# Substitutions in a nanobody against an Arcticibacterium protein

The target is a DUF5640 domain-containing protein from Arcticibacterium luteifluviistationis, possibly just one domain of it. The site lies mostly on strands and mixes aromatic, aliphatic and charged side chains.

Target sequence: MGTRSHYFEMDKKTRIYTLLSTSLFILFYFGIKHFQEINFESEIIGVWESKALNQEKFSFNFKDNKVVEIYNGDLLLEMNYSIGDVLIELIENDLVIKTYQYEIDGSVLTLEEKGDKLNFYKKEN

Starting nanobody: QVQLVESGGGLVQAGGSLRLSCAASESISSFDAMGWFRQAPGPEREFVATILWIGGSTYYRNSVKGRFTISRDNAKNTVYLQMNNMKPEDTAVYYCAASRNWLQFLMGLADYWGQGTQVTVSS

Co-folded model of the target and the binder:
Amino acid sequence: MGTRSHYFEMDKKTRIYTLLSTSLFILFYFGIKHFQEINFESEIIGVWESKALNQEKFSFNFKDNKVVEIYNGDLLLEMNYSIGDVLIELIENDLVIKTYQYEIDGSVLTLEEKGDKLNFYKKEN
Amino acid sequence: QVQLVESGGGLVQAGGSLRLSCAASESISSFDAMGWFRQAPGPEREFVATILWIGGSTYYRNSVKGRFTISRDNAKNTVYLQMNNMKPEDTAVYYCAASRNWLQFLMGLADYWGQGTQVTVSS
Repeated sequence: MGTRSHYFEMDKKTRIYTLLSTSLFILFYFGIKHFQEINFESEIIGVWESKALNQEKFSFNFKDNKVVEIYNGDLLLEMNYSIGDVLIELIENDLVIKTYQYEIDGSVLTLEEKGDKLNFYKKEN
Repeated sequence: QVQLVESGGGLVQAGGSLRLSCAASESISSFDAMGWFRQAPGPEREFVATILWIGGSTYYRNSVKGRFTISRDNAKNTVYLQMNNMKPEDTAVYYCAASRNWLQFLMGLADYWGQGTQVTVSS
């Protein structure tokens, strides 16, 4: 029953405990990240409308990985987007071309860039 | 103080062509978007075309797709609207616009506006 045997068990227990706690932290971290991604993506999905010039309507239609911009019934563009906790990135040809800070409060989407805020309202069917 | 100066408007017969120019008083690289709106007598001002600085992508109102082309000359700080196969419904005052925020531009909330140039298409 030498000190070598006790040392082996403590070192092995320490390695196992460290591995388990690290693994649990990693799983918890990815679980939180996954939940956050699902939550943000589900909140943004839908049609958000604002008034363009002179009562014409401008809207975003956020779908899975794509956003469609519509101006008075005309399709203007379709882009990829990504959404995180505070940012939406519009992506064209794998290049981020615009970044917005955003906030969703019920049926109101607020986009902000360079200090300018624009409000969009969720379109009810 | 940014200034936008339109030129190239005038009278054209249906089926004809015109080219509008918009010269900016500063580098057009400072804007997210530049482009054109138009206003006919009575109706509200409407979006016509835009060009994004980053990527150079162009977008058009559906009624002008295939007939109108927007382009830029960075060295001259100028944006152009080539209008081909013109129709009487294209008759309007055409306004050059520029914005540091592309969403604001598409919503008609551009930061800077020209004074407009009249385009008249006779049948």

Numbering is sequential along each chain, not an antibody scheme. All structures and binding outcomes here are computed, not measured. Each variant is made from, and compared with, the best design so far, called the baseline.

## L52N and L106W

Do L52N and L106W disrupt association with the target?

Prediction: No, association is about the same, and the baseline stays. In CDR2, position 52 loses only a glancing contact with target I97. In CDR3, tryptophan rests on target F58 and L76, as leucine does.

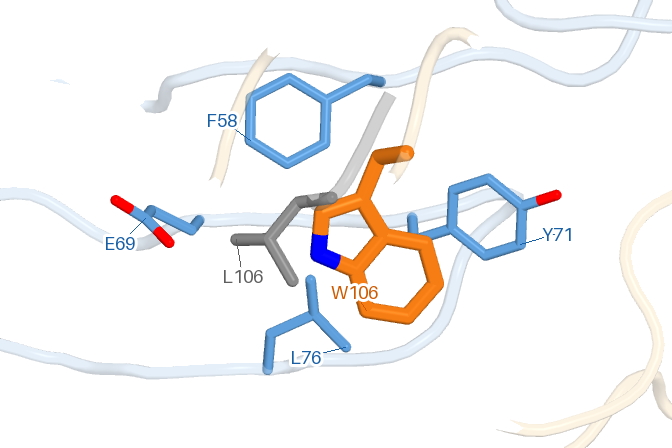
L106W near target F58 and L76, with the old side chain gray, the new one orange and target residues blue. Dashes in these pictures mark polar contacts in a single prediction; the text follows the consensus of the predictions, so the two can differ.

## D32W and L103T

Do D32W and L103T strengthen or weaken the complex?

Prediction: They weaken it, leaving no reliable pose. In the baseline, CDR1's D32 forms salt bridges with target K98 and K114, while CDR3's L103 nestles among target F58, F60, Y100, L111 and L118. Losing either the charge or the hydrophobic bulk could be responsible.

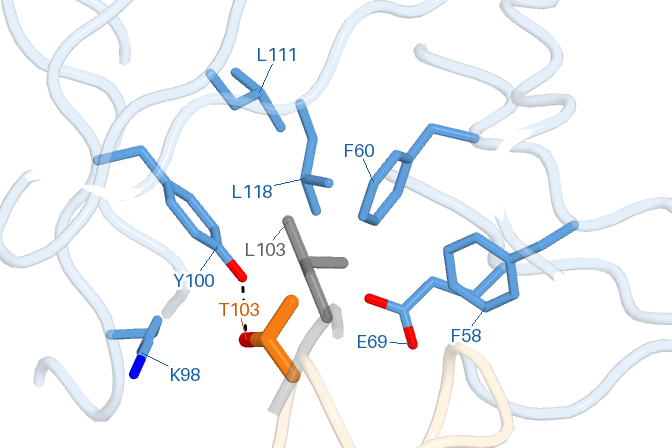
L103T among target F58, F60, Y100 and L118.

## M107L

How does the M107L variant fare against the baseline?

Prediction: About equally, so it is not kept. This CDR3 residue retains target F58 and L118 and gains A52, but loses F120 and a backbone hydrogen bond with L53. The changes may offset each other.

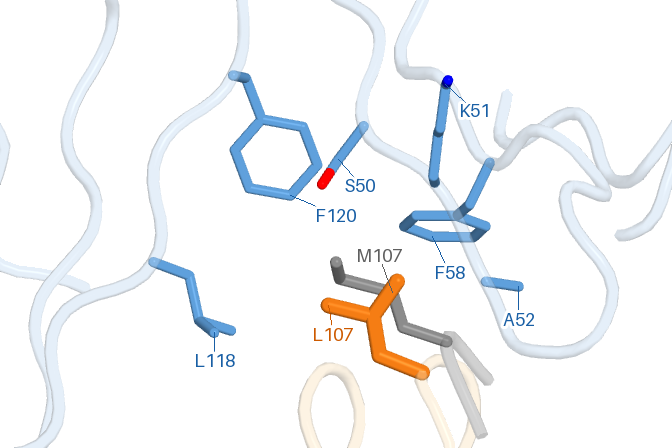
M107L near target A52, F58, L118 and F120.

## Y59K and L103Y

Is binding gained or reduced with Y59K and L103Y?

Prediction: Reduced, and the pose is uncertain. Lysine replaces a CDR2 ring lying against target L77, while tyrosine brings bulk and a hydroxyl to L103's hydrophobic pocket. Either could be a poor match.

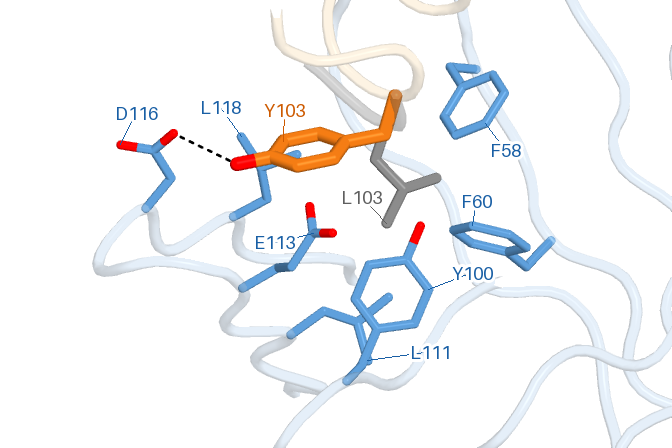
L103Y beside target F58, F60 and Y100.

## S57K

Does S57K disrupt association?

Prediction: No, association is essentially unaffected, and serine stays. A CDR2 hydrogen bond to target E92 becomes a salt bridge, perhaps too exposed to water to add much.

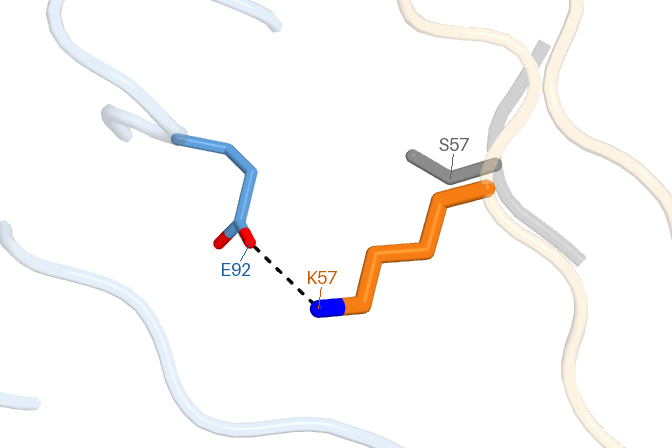
S57K beside target E92.

## L52E and N101G

Do L52E and N101G strengthen or weaken the complex?

Prediction: They strengthen it, and this variant becomes the baseline. E52 forms a salt bridge with target K98, which binder D32 relinquishes. In CDR3, glycine gives up asparagine's hydrogen bond to target E113, but the backbones of binder W102 and L103 now bond to E113, and W102 also bonds to target E69. Glycine may let the loop settle closer, though neither substitution can be credited alone.

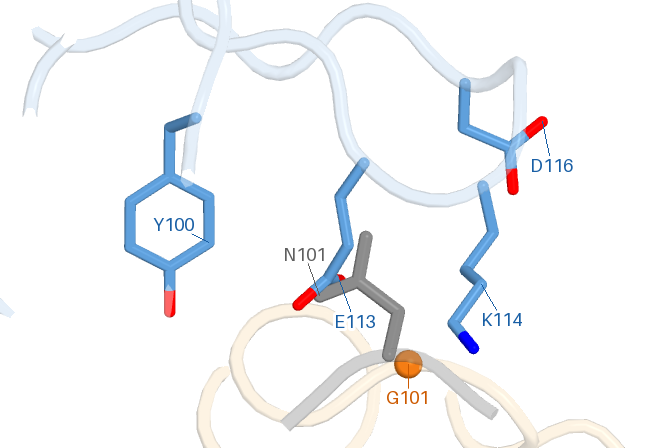
N101G near target E113 and K114.

## W102K and L103R

How does the variant with W102K and L103R fare?

Prediction: Far worse, with no dependable pose. Baseline W102 leans on target K98 and bonds to E69, beside the pocket that L103 fills. Positive charges probably suit neither the neighboring lysine nor that hydrophobic pocket.

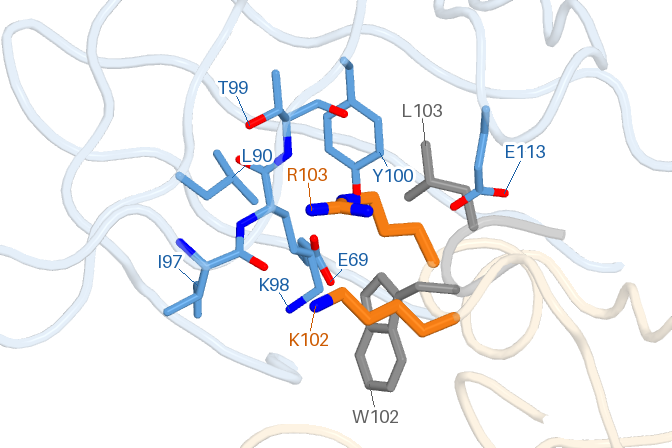
W102K and L103R, laid onto the earlier pose, near target E69, K98, Y100 and E113.

## D32Q and E52W

Is binding gained or reduced with D32Q and E52W?

Prediction: Greatly reduced, and the binder cannot be placed with confidence. The baseline pairs D32 with target K114 and E52 with target K98. Both acids disappear, suggesting that at least one matters, although tryptophan's size may also contribute.

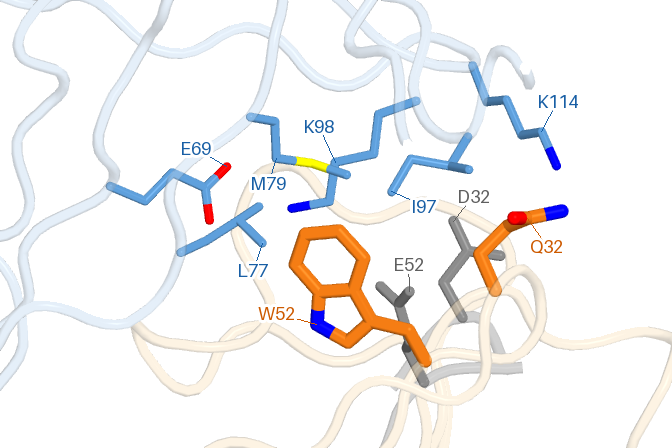
D32Q and E52W near target K98 and K114.

## M107L with E52 and G101 in place

Does M107L disrupt association in this setting?

Prediction: No, association is promoted, and leucine joins the baseline. Methionine here touches only target F58 and L118, so leucine adds A52 without sacrificing a partner. Binder F37 also meets target L53, and binder Q104 bonds to target D116. A substitution's value can depend on its background.

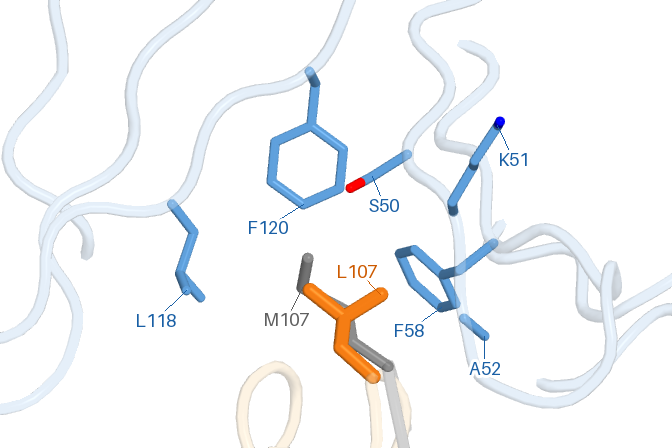
M107L beside target A52, F58 and L118.

## L107F

Does L107F strengthen or weaken the complex?

Prediction: It weakens it sharply, and no trustworthy pose emerges. A rigid phenyl ring may be too large for the space leucine occupies between target A52, F58 and L118.

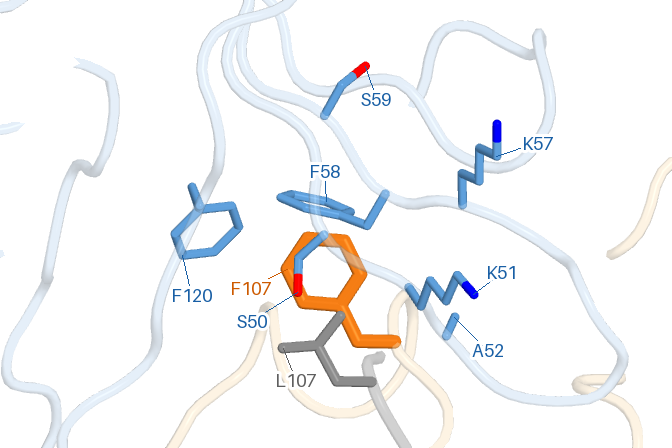
L107F, laid onto the earlier pose, near target S50, A52, F58 and F120.

## G101N and G108M

How does the variant with G101N and G108M fare?

Prediction: Far worse. N101 hydrogen-bonds to target E113 and D116, and M108, also in CDR3, reaches target N54. However, binder W102 loses its backbone bond to E113, and framework F37 leaves target L53. The new contacts may come at the expense of the loop's seating.

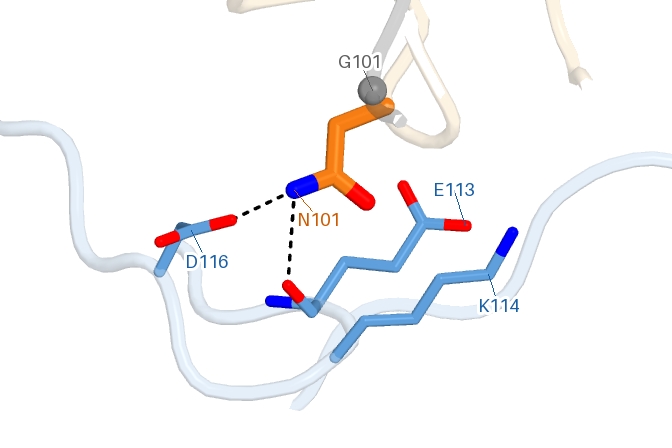
G101N near target E113, K114 and D116.

## I54S and L106I

Is binding gained or reduced with I54S and L106I?

Prediction: Gained, and both are carried forward. In CDR2, serine grazes target I97 and K98, where isoleucine has no steady partner. I106 keeps leucine's contacts with target F58, Y71 and L76. Binder D32 no longer sits near the like charge of target E113, which may help, but the contacts do not clearly explain the gain.

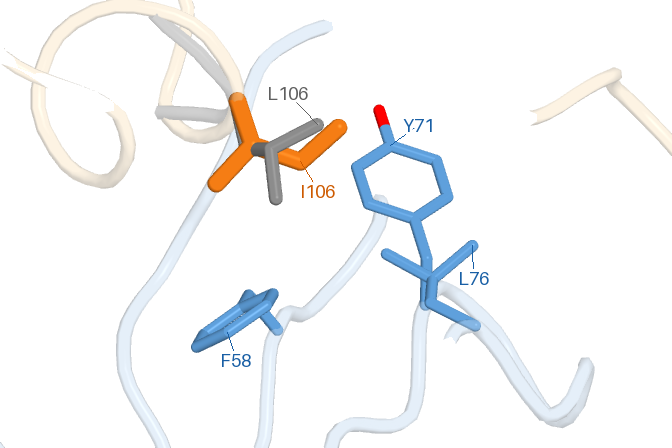
L106I against target F58, Y71 and L76.

## L107H

Does L107H disrupt association?

Prediction: Yes, association is weakened. Histidine keeps leucine's partners, adds target F120 and hydrogen-bonds to target S50, but binder Q104 loses its backbone bond to target E113. A polar ring seems less suited to this largely hydrophobic spot, despite touching more of it.

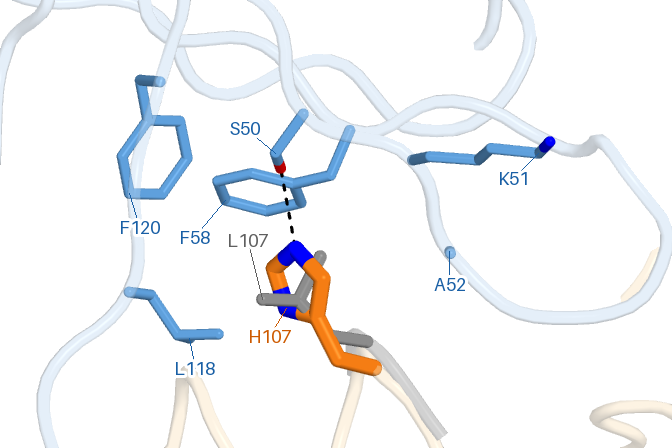
L107H among target S50, A52, F58 and F120.

## G101E

Does G101E strengthen or weaken the complex?

Prediction: It weakens it greatly. Where glycine only brushes the surface, glutamate lands near the target's acidic E113 and D116. The pose shifts, and framework F47 loses target Y71. Charge repulsion and crowding are both plausible causes.

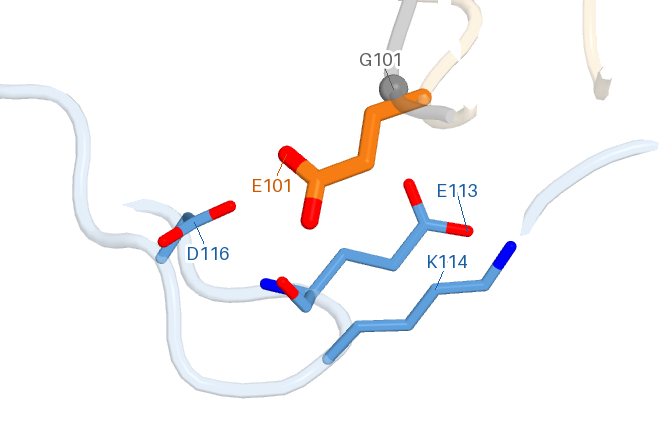
G101E near target E113, K114 and D116.

## G101N

How does the variant with G101N alone fare?

Prediction: Far worse. The pose shifts, bringing asparagine against target F58. Binder E52 loses target K98, and binder W102 and L103 lose their backbone bonds to target E113. Since a neutral side chain also costs so much, this baseline probably depends on glycine's small size or flexibility.

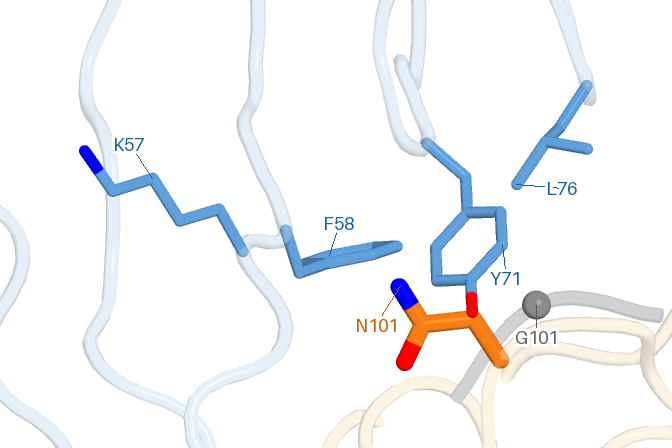
G101N, with the old binder laid onto the new pose, near target K57, F58, Y71 and L76.

## R100E and L107I

Is binding gained or reduced with R100E and L107I?

Prediction: Reduced. CDR3 position 100 only skims target K114 with either charge. Isoleucine keeps target F58 but trades A52 and L118 for S50, and binder Q104 loses its bond to target D116. Branching nearer the backbone may fit poorly, though the charge reversal could share the blame.

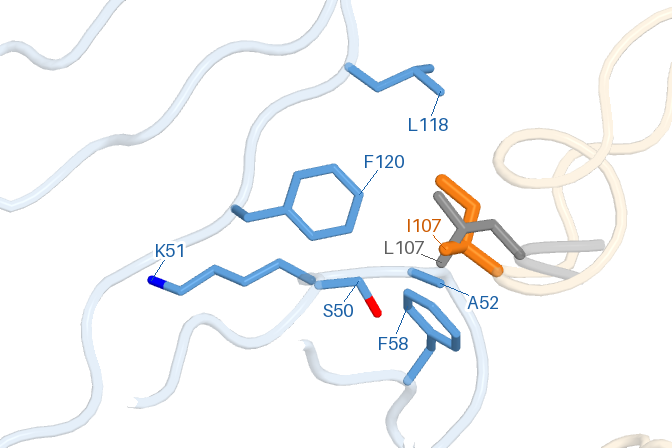
L107I near target S50, A52, F58 and L118.

## L103M

Does L103M disrupt association?

Prediction: Yes, severely. Methionine keeps most of the pocket contacts and the backbone bond to target E113, but exchanges target F58 for L111. Binder D32 also returns near E113. Leucine's branched shape may matter, though these modest changes hardly explain so large a loss.

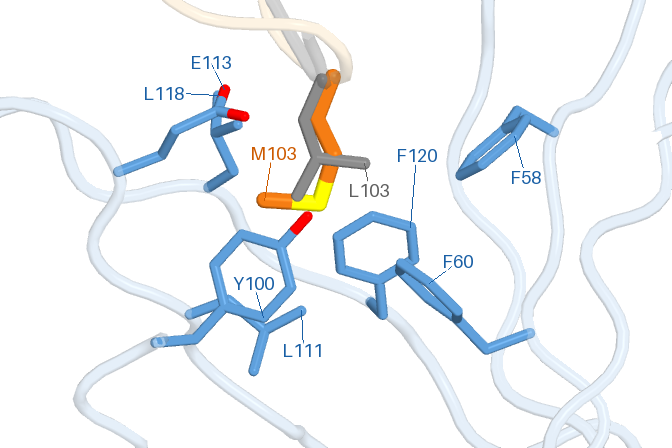
L103M among target F58, F60, Y100 and L111.

## The resulting design

The best design carries L52E, I54S, N101G, L106I and M107L. It is predicted to bind far better than the starting nanobody, with a confidently modelled interface.

Final sequence: QVQLVESGGGLVQAGGSLRLSCAASESISSFDAMGWFRQAPGPEREFVATIEWSGGSTYYRNSVKGRFTISRDNAKNTVYLQMNNMKPEDTAVYYCAASRGWLQFILGLADYWGQGTQVTVSS

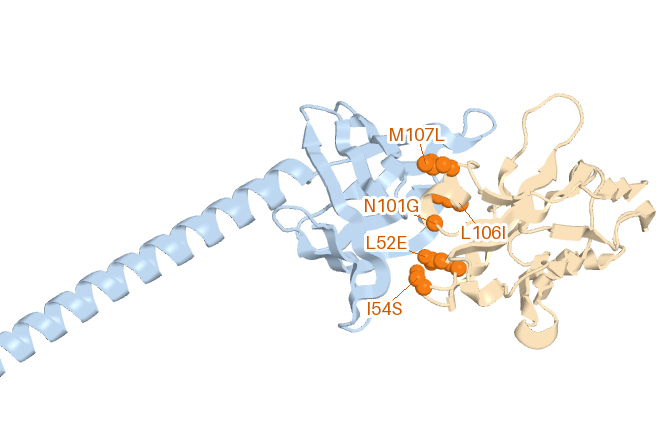
The final complex, with the target pale blue, the binder pale orange and side chains that differ from the start as orange spheres.

## What this target wants

The predictions favor a CDR3 that fits hydrophobic side chains around target F58. Leucine is preferred at binder 103, toward target F60, Y100 and L118, and at 107, toward A52 and L118. Position 106 appears more tolerant, with isoleucine covering target Y71 and L76. Binder W102 lies across target L76 and K98 and bonds to E69, while glycine at 101 seems to let the following backbone hydrogen-bond to target E113.

Around this core, the favored design pairs binder D32 and E52 with target K114 and K98, and framework R61 with target E56. Binder F37, F47 and Y59 cover target L53, Y71 and L77, respectively.

The predictions argue against asparagine or glutamate at 101 in this design, rings at 107, replacing L103 even with methionine, and removing the acids at 32 and 52 together. Extra contacts alone do not ensure better predicted binding, especially when they cost the loop its backbone bonds.